The target was a bacterial ATP-dependent 6-phosphofructokinase.

Target sequence: MKRIGILTAGGDTPALNATIHGAVARANQLSIEAYGFIKGYNSLYNERVPHVHLNPLYQEIPELDPTKGGTILGSSRDYVDPNDDEALSKITQKLNRLKIDGLVCIGGDGTLNGLQPLADRIPVVLAPKTIDNDLGFVEKTFGFETSVQVASEIITSAHCEAEGAENGIGIVKLMGRDSGFITATASLANSVVDFCLIPETPFRFNGPNGICAAIHRRIEQNKHAVIVVAEGAGQDLFENSKKTIDASGNVLKDDIGELLKQEISAYFQQINTPVSIKYLDPSYHIRSVSANAADAVFCHLLAEYAVHAGMSGKTNLVIGYWNNFFTHVPIQLATKERRMVDLDSALWRGVVSATQQDKASRTNTDSIS

Starting minibinder sequence: SEDEIQEKFERELQEVVRKKPEYSREELIQKLRRIVEKYEGLLPLVSLEVKGDIVFIKARPVMFLIPLN

Backbone model:
Amino acid sequence: MKRIGILTAGGDTPALNATIHGAVARANQLSIEAYGFIKGYNSLYNERVPHVHLNPLYQEIPELDPTKGGTILGSSRDYVDPNDDEALSKITQKLNRLKIDGLVCIGGDGTLNGLQPLADRIPVVLAPKTIDNDLGFVEKTFGFETSVQVASEIITSAHCEAEGAENGIGIVKLMGRDSGFITATASLANSVVDFCLIPETPFRFNGPNGICAAIHRRIEQNKHAVIVVAEGAGQDLFENSKKTIDASGNVLKDDIGELLKQEISAYFQQINTPVSIKYLDPSYHIRSVSANAADAVFCHLLAEYAVHAGMSGKTNLVIGYWNNFFTHVPIQLATKERRMVDLDSALWRGVVSATQQDKASRTNTDSIS
Amino acid sequence: SEDEIQEKFERELQEVVRKKPEYSREELIQKLRRIVEKYEGLLPLVSLEVKGDIVFIKARPVMFLIPLN
């Protein structure tokens, strides 16, 4: 009722500080105290890990700067084991001692899943921190718009370099573990992408319908090519892949950008055609930038509605945005199926229209020969 | 006030959702629809739509998703 807790968990994305600031700004308007928990889940377990009063006298501390990348609260990849009753008891005791009436978690679905046994004891609300844009009934998450903008700028740079090289080939790998939303959107936002490779559209290296042959035809026509690839694309092409699990329980992906570079290089060697291949993996840069204007507006409003939900006693929810509404989505519904790029959508039709995609993935006709 | 009316609306929704296991699919939809109808003249742009196994309840600018199963 009078005090809300805020934490950030998982990897960095644009707009973390902007989202914290929005929550605190709304808390000030409602005369609600906002406590920030340092290093995400670690602060919830450990009696000695500090917390910060983010708005003493209902004024945000000067260290909370919405224009800065990263998070003043820090982050942890740890999660709460739902079967660890001792840890849950310690978390509950700490939150009760601090009189926290609701918890706003800024993180992925793994963040809220780890706190789900607690969600029945106090209100726990998720402000979704994913740039993959793949949560059910959540059309837009904070950091997505900024990620697309920065990715488009990097694609432009890759194109400029490829254009200046003899038979230049630019490869840009973008985030997208299971879904290709960033990759598809950034490719459509930029007129210079020739091939957009996403998990939803399998591809092959070799044969007349393979990507190497398509790149070769494009090089003959245009003297350069630009490929944008989601990290989750083409994972079926790795032999003897060893599954590695990160701290959040997610399967780490093999490096499709490096495989593309190797296979394309081998193909052009075999046909005695010189090429210059540059591979860029800008994910660290994209994750560390400040929010753009669109994300700053969106994450401020999202944070306000997360505060409203938490203080209203709502729990076990993702606060999303869909069809011009801020949505209250039960976490089980948001995570039941991962959103995937719909290949019949306007987004994908636009990508096919703007790229050479159709010549690589669709044509199996002799009319080309 | 509009905020007080919104709060009442949301409490009535939560009460029905809390008792969800006690209701058949049709009973749940009917109870939710009655609440929405009660507030249509009191809140702007209140509506209910059923798509598949989910009830979508709009009370601008918020939308509530209620699973039927």

All structures and binding effects described here were computed, not measured.

The first mutant changed binder methionine 63 to tyrosine in the third strand. Met63 had no assignable contacts, because the starting design could not be placed reliably on the target. Upon this replacement, the complex was predicted to form less readily. The mutant's placement was also uncertain, leaving the loss unexplained, and methionine was kept.

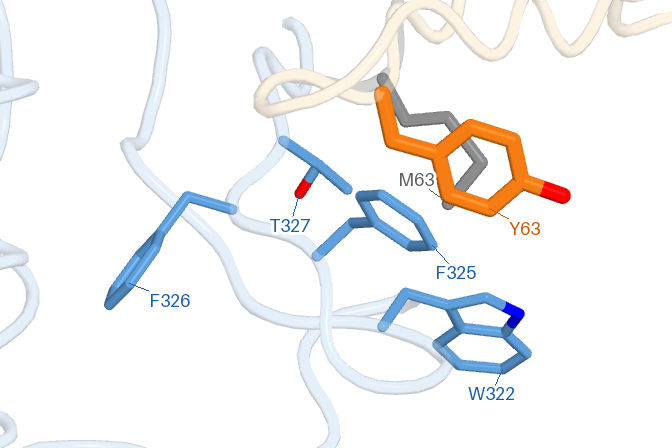
Methionine 63 to tyrosine, with the old side chain gray, the new one orange, and target Trp322, Phe325, Phe326 and Thr327 blue. Here and below, any dashes link polar atoms that lie close in one sampled model; the description keeps to bonds found in a majority of the models.

Alanine 59 to serine added a hydroxyl to a second-strand binder residue with no known target partner. The predicted affinity trailed that of the starting design. No dependable binding mode emerged to suggest why, and alanine stayed.

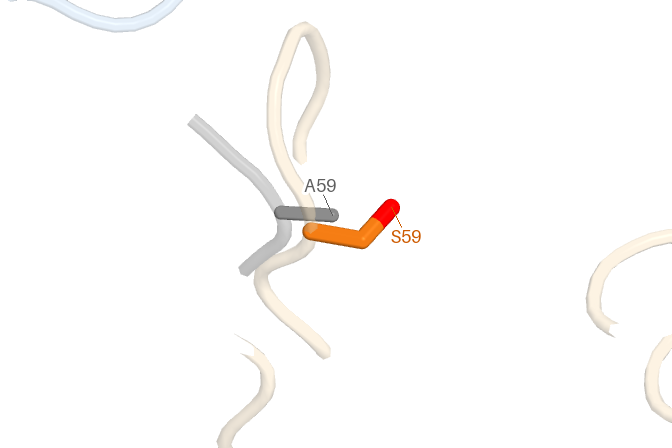
Alanine 59 to serine, with no target residue near enough to draw.

Valine 62 to tyrosine enlarged a residue in the binder's third strand whose contacts were likewise undefined. The prediction was that this replacement would compromise binding. The aromatic ring did not settle the binder's position, and the mutant was set aside without a structural explanation.

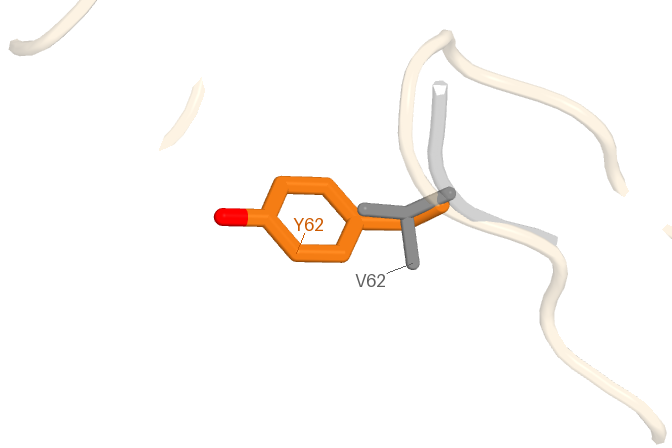
Valine 62 to tyrosine, with the old binder superimposed on the new pose and no target residue within drawing range.

Lysine 58 to arginine preserved the positive charge at a second-strand binder position without established contacts. Upon this replacement, the modelled complex formed less readily. Its geometry remained too uncertain to interpret, and lysine was retained.

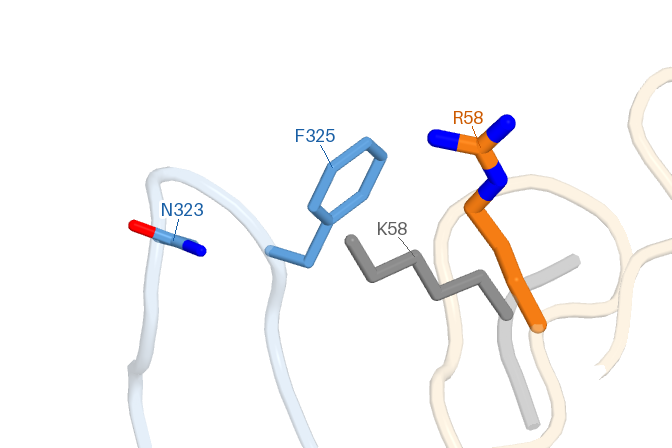
Lysine 58 to arginine, beside target Asn323 and Phe325.

Proline 61 to valine altered the binder loop leading into the third strand, where Pro61 had no assignable partner. The computed affinity roughly equalled that of the start, which remained the best design so far. The mutant nevertheless took a defined position, with Val61 resting against target Tyr305 and forming a backbone hydrogen bond with target Phe326. Removing the proline ring may have freed the backbone to meet the target's strand.

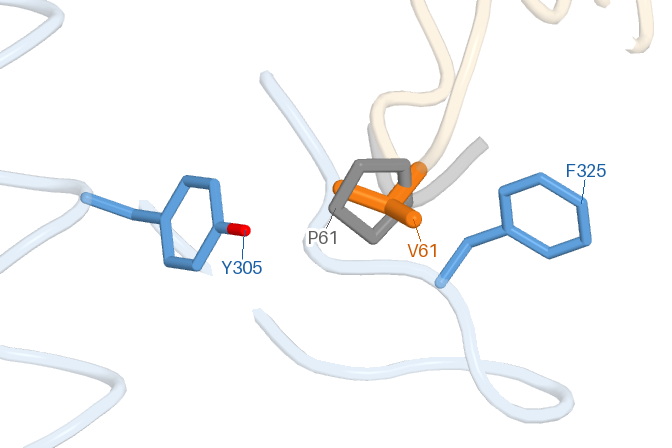
Proline 61 to valine, beside target Tyr305 and Phe325.

Glutamine 14 to methionine, in the binder's first helix, replaced a polar residue whose contacts were unresolved. Binding was expected to suffer if this replacement were made. The hydrophobic side chain found no reliable partner, so the cause was unclear, and the mutant was dropped.

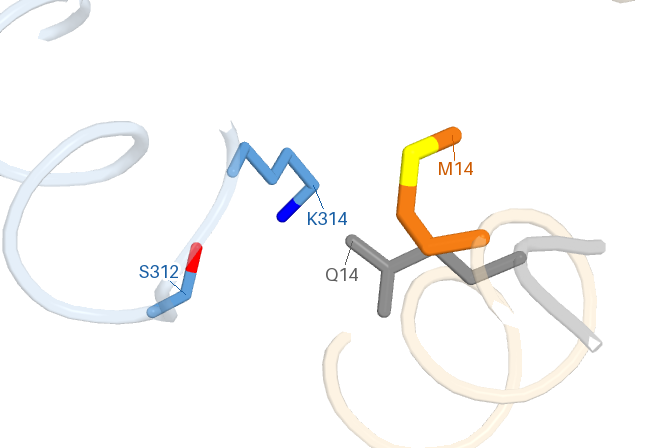
Glutamine 14 to methionine, near target Ser312 and Lys314.

Proline 61 to threonine revisited the binder's loop proline, still without defined contacts. Upon this replacement, the complex was predicted to form more readily, and the mutant became the best design so far. Thr61 both lay against target Tyr305 and hydrogen-bonded to it. Because threonine resembles valine in size and branching, its hydroxyl plausibly supplied the advantage.

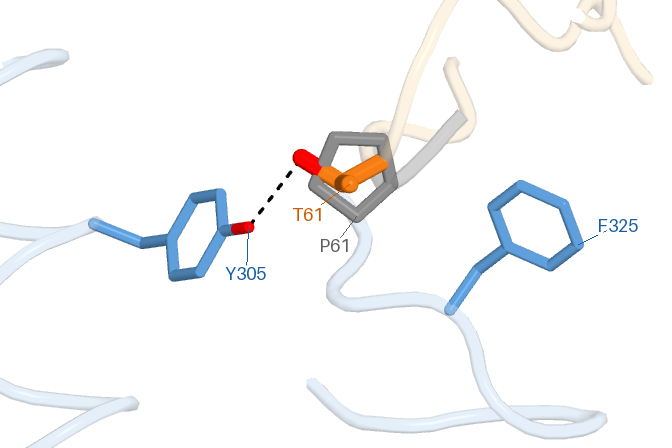
Proline 61 to threonine, beside target Tyr305 and Phe325.

Isoleucine 54 to lysine changed a second-strand residue that, in the Thr61 binder, nestled against target Phe137 and Leu333. The predicted affinity fell far below that of the best design so far, and isoleucine was kept. The binder no longer had a reliable placement, probably because this hydrophobic patch could not compensate for burying a charge.

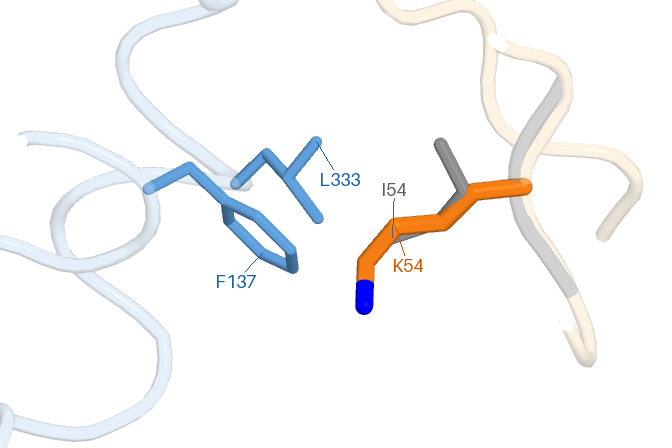
Isoleucine 54 to lysine, with the mutant superimposed on the earlier design's pose near target Phe137 and Leu333.

Phenylalanine 56 to valine shortened a side chain on the same binder strand that touched target Phe137 and Trp322. The prediction was that binding would be severely compromised, and the replacement was not adopted. The binder's position again became uncertain. Valine presumably lacked the reach and flat surface needed to engage these aromatic rings.

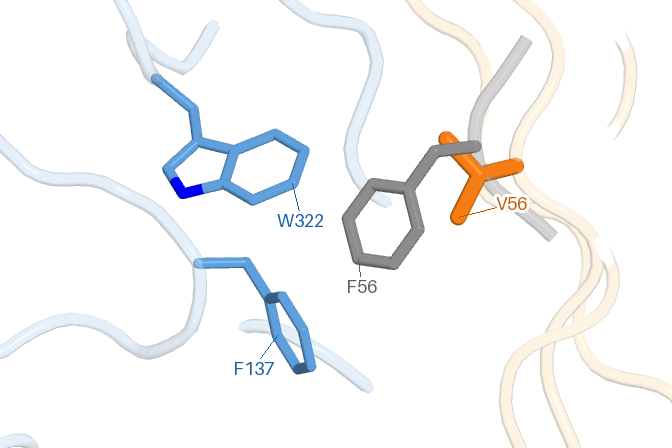
Phenylalanine 56 to valine, beside target Phe137 and Trp322.

Glutamine 14 to aspartate placed a negative charge where the binder's helix only grazed target Lys314. Upon this replacement, the modelled complex formed far more readily, and the mutant, carrying Asp14 and Thr61, became the best design so far. Asp14 made a salt bridge with that lysine. Charge pairing, which neither glutamine nor methionine could offer, was the likely reason, although methionine had been tested only in the starting design.

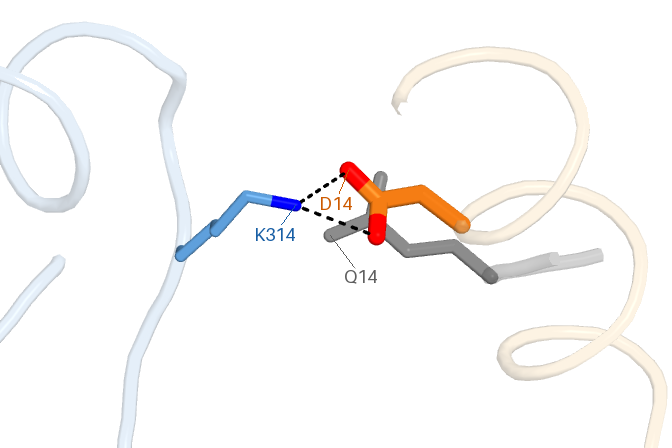
Glutamine 14 to aspartate, beside target Lys314.

Leucine 65 to phenylalanine enlarged a third-strand binder residue that contacted target Phe137, Thr327, Val329 and Leu333 and shared a backbone hydrogen bond with target His328. The computed affinity trailed that of the best design so far by a wide margin, so leucine stayed. Phe65 kept those interactions and also reached target Trp322, but binder Phe56 lost contact with target Phe137, and binder Pro67 with target Leu333. The ring probably overfilled the site and displaced its neighbors.

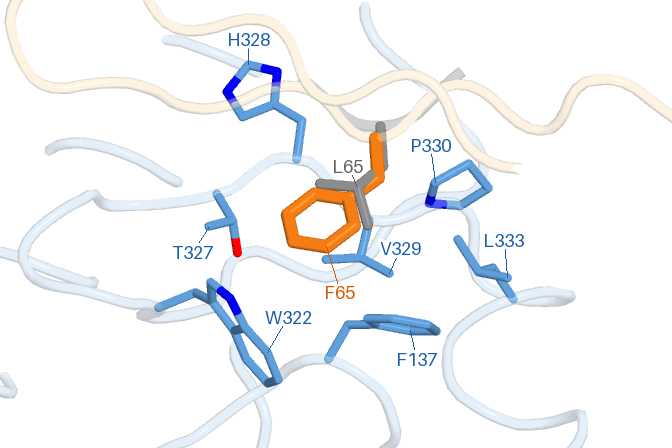
Leucine 65 to phenylalanine, among target Phe137, Trp322, Thr327, His328, Val329 and Leu333.

Leucine 65 to lysine put a charge on the binder where leucine occupied that same largely hydrophobic site. Binding was expected to be greatly weakened if this replacement were made, and it was discarded. No trustworthy arrangement of the complex remained, likely reflecting the cost of stripping water from the charged amine. Together with the phenylalanine mutant, this suggested a site sensitive to both size and polarity.

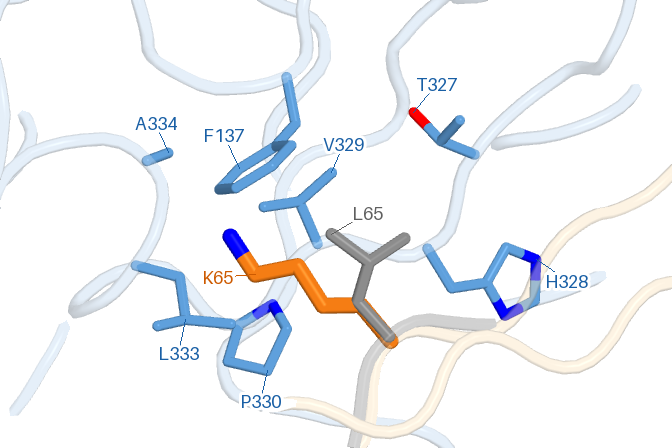
Leucine 65 to lysine, with the mutant superimposed on the earlier design's pose near target Phe137, Thr327, Val329 and Leu333.

Phenylalanine 64 to glutamate changed the adjacent binder residue, whose ring leaned on target His328. Upon this replacement, the complex was predicted to form about as readily, and the best design so far kept phenylalanine. Glu64 still touched the histidine, added a hydrogen bond to it and formed a salt bridge with target Lys314. Binder Glu10, however, lost its own bridge to that lysine, so the exchange of partners may have cancelled any gain.

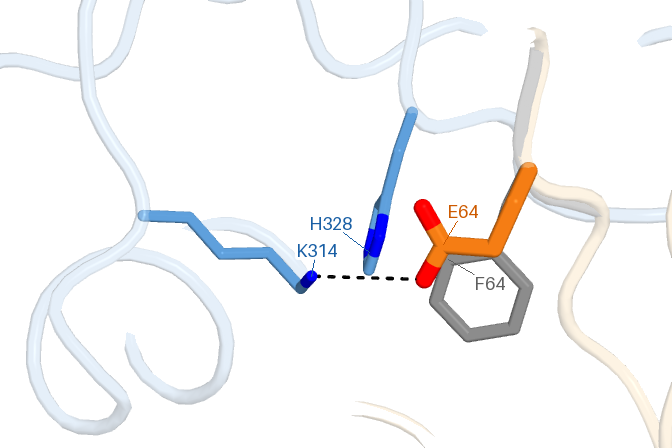
Phenylalanine 64 to glutamate, beside target Lys314 and His328.

Threonine 61 to glutamate replaced the binder loop residue that touched and hydrogen-bonded to target Tyr305 and, in this design, also made a backbone hydrogen bond with target Phe326. The predicted affinity fell short of that of the best design so far, and threonine was retained. Glu61 preserved all these interactions, so the contacts did not explain the loss. A longer, charged side chain may have been costlier to hold in place.

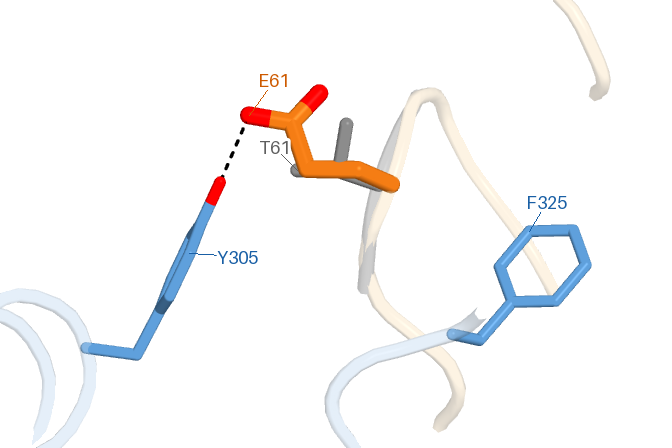
Threonine 61 to glutamate, beside target Tyr305 and Phe325.

Leucine 45 to asparagine altered a binder loop residue that had no consistent contact with the target. The prediction was that this replacement would improve binding over the best design so far, and it was carried forward. Asn45 settled against target Phe325. Its small, planar amide may have fitted alongside the ring more easily than branched leucine did.

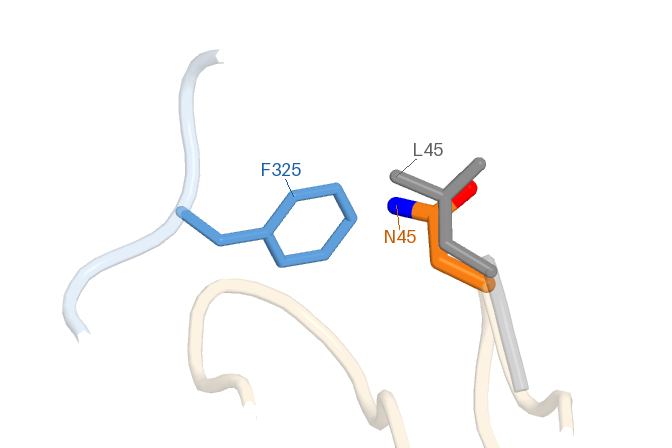
Leucine 45 to asparagine, beside target Phe325.

The best design overall combined proline 61 to threonine, glutamine 14 to aspartate and leucine 45 to asparagine. It had a well-defined modelled interface and was predicted to bind far better than the start.

Final sequence: SEDEIQEKFERELDEVVRKKPEYSREELIQKLRRIVEKYEGLLPNVSLEVKGDIVFIKARTVMFLIPLN

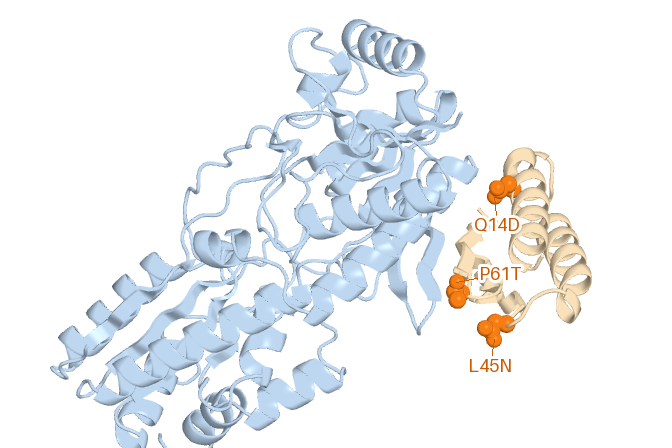
The whole final complex, with the target pale blue, the binder pale orange and the side chains that differ from the start as orange spheres.

Overall, the predictions favored a binder that paired its backbone with a target strand, through hydrogen bonds linking binder Thr61, Met63 and Leu65 to target Phe326 and His328. Alongside this pairing, they favored closely fitted hydrophobic side chains against target Phe137, Trp322 and Leu333: isoleucine at binder position 54, an aromatic ring at 56 and leucine at 65. Binder Met63 and Pro67 extended this packing, while Lys58 lay against target Phe325, and Val62 against target Tyr305 and His328.

Around that core, the preferred binder residues were an acid at 14, joining Glu10 opposite target Lys314, a small hydroxyl-bearing threonine at 61 against target Tyr305, and asparagine at 45 beside target Phe325. Binder position 64 accepted either phenylalanine or glutamate. The predictions most strongly disfavored lysine at binder positions 54 or 65, shrinking 56 to valine and enlarging 65 to phenylalanine, and they did not reward new contacts that came at the expense of existing ones.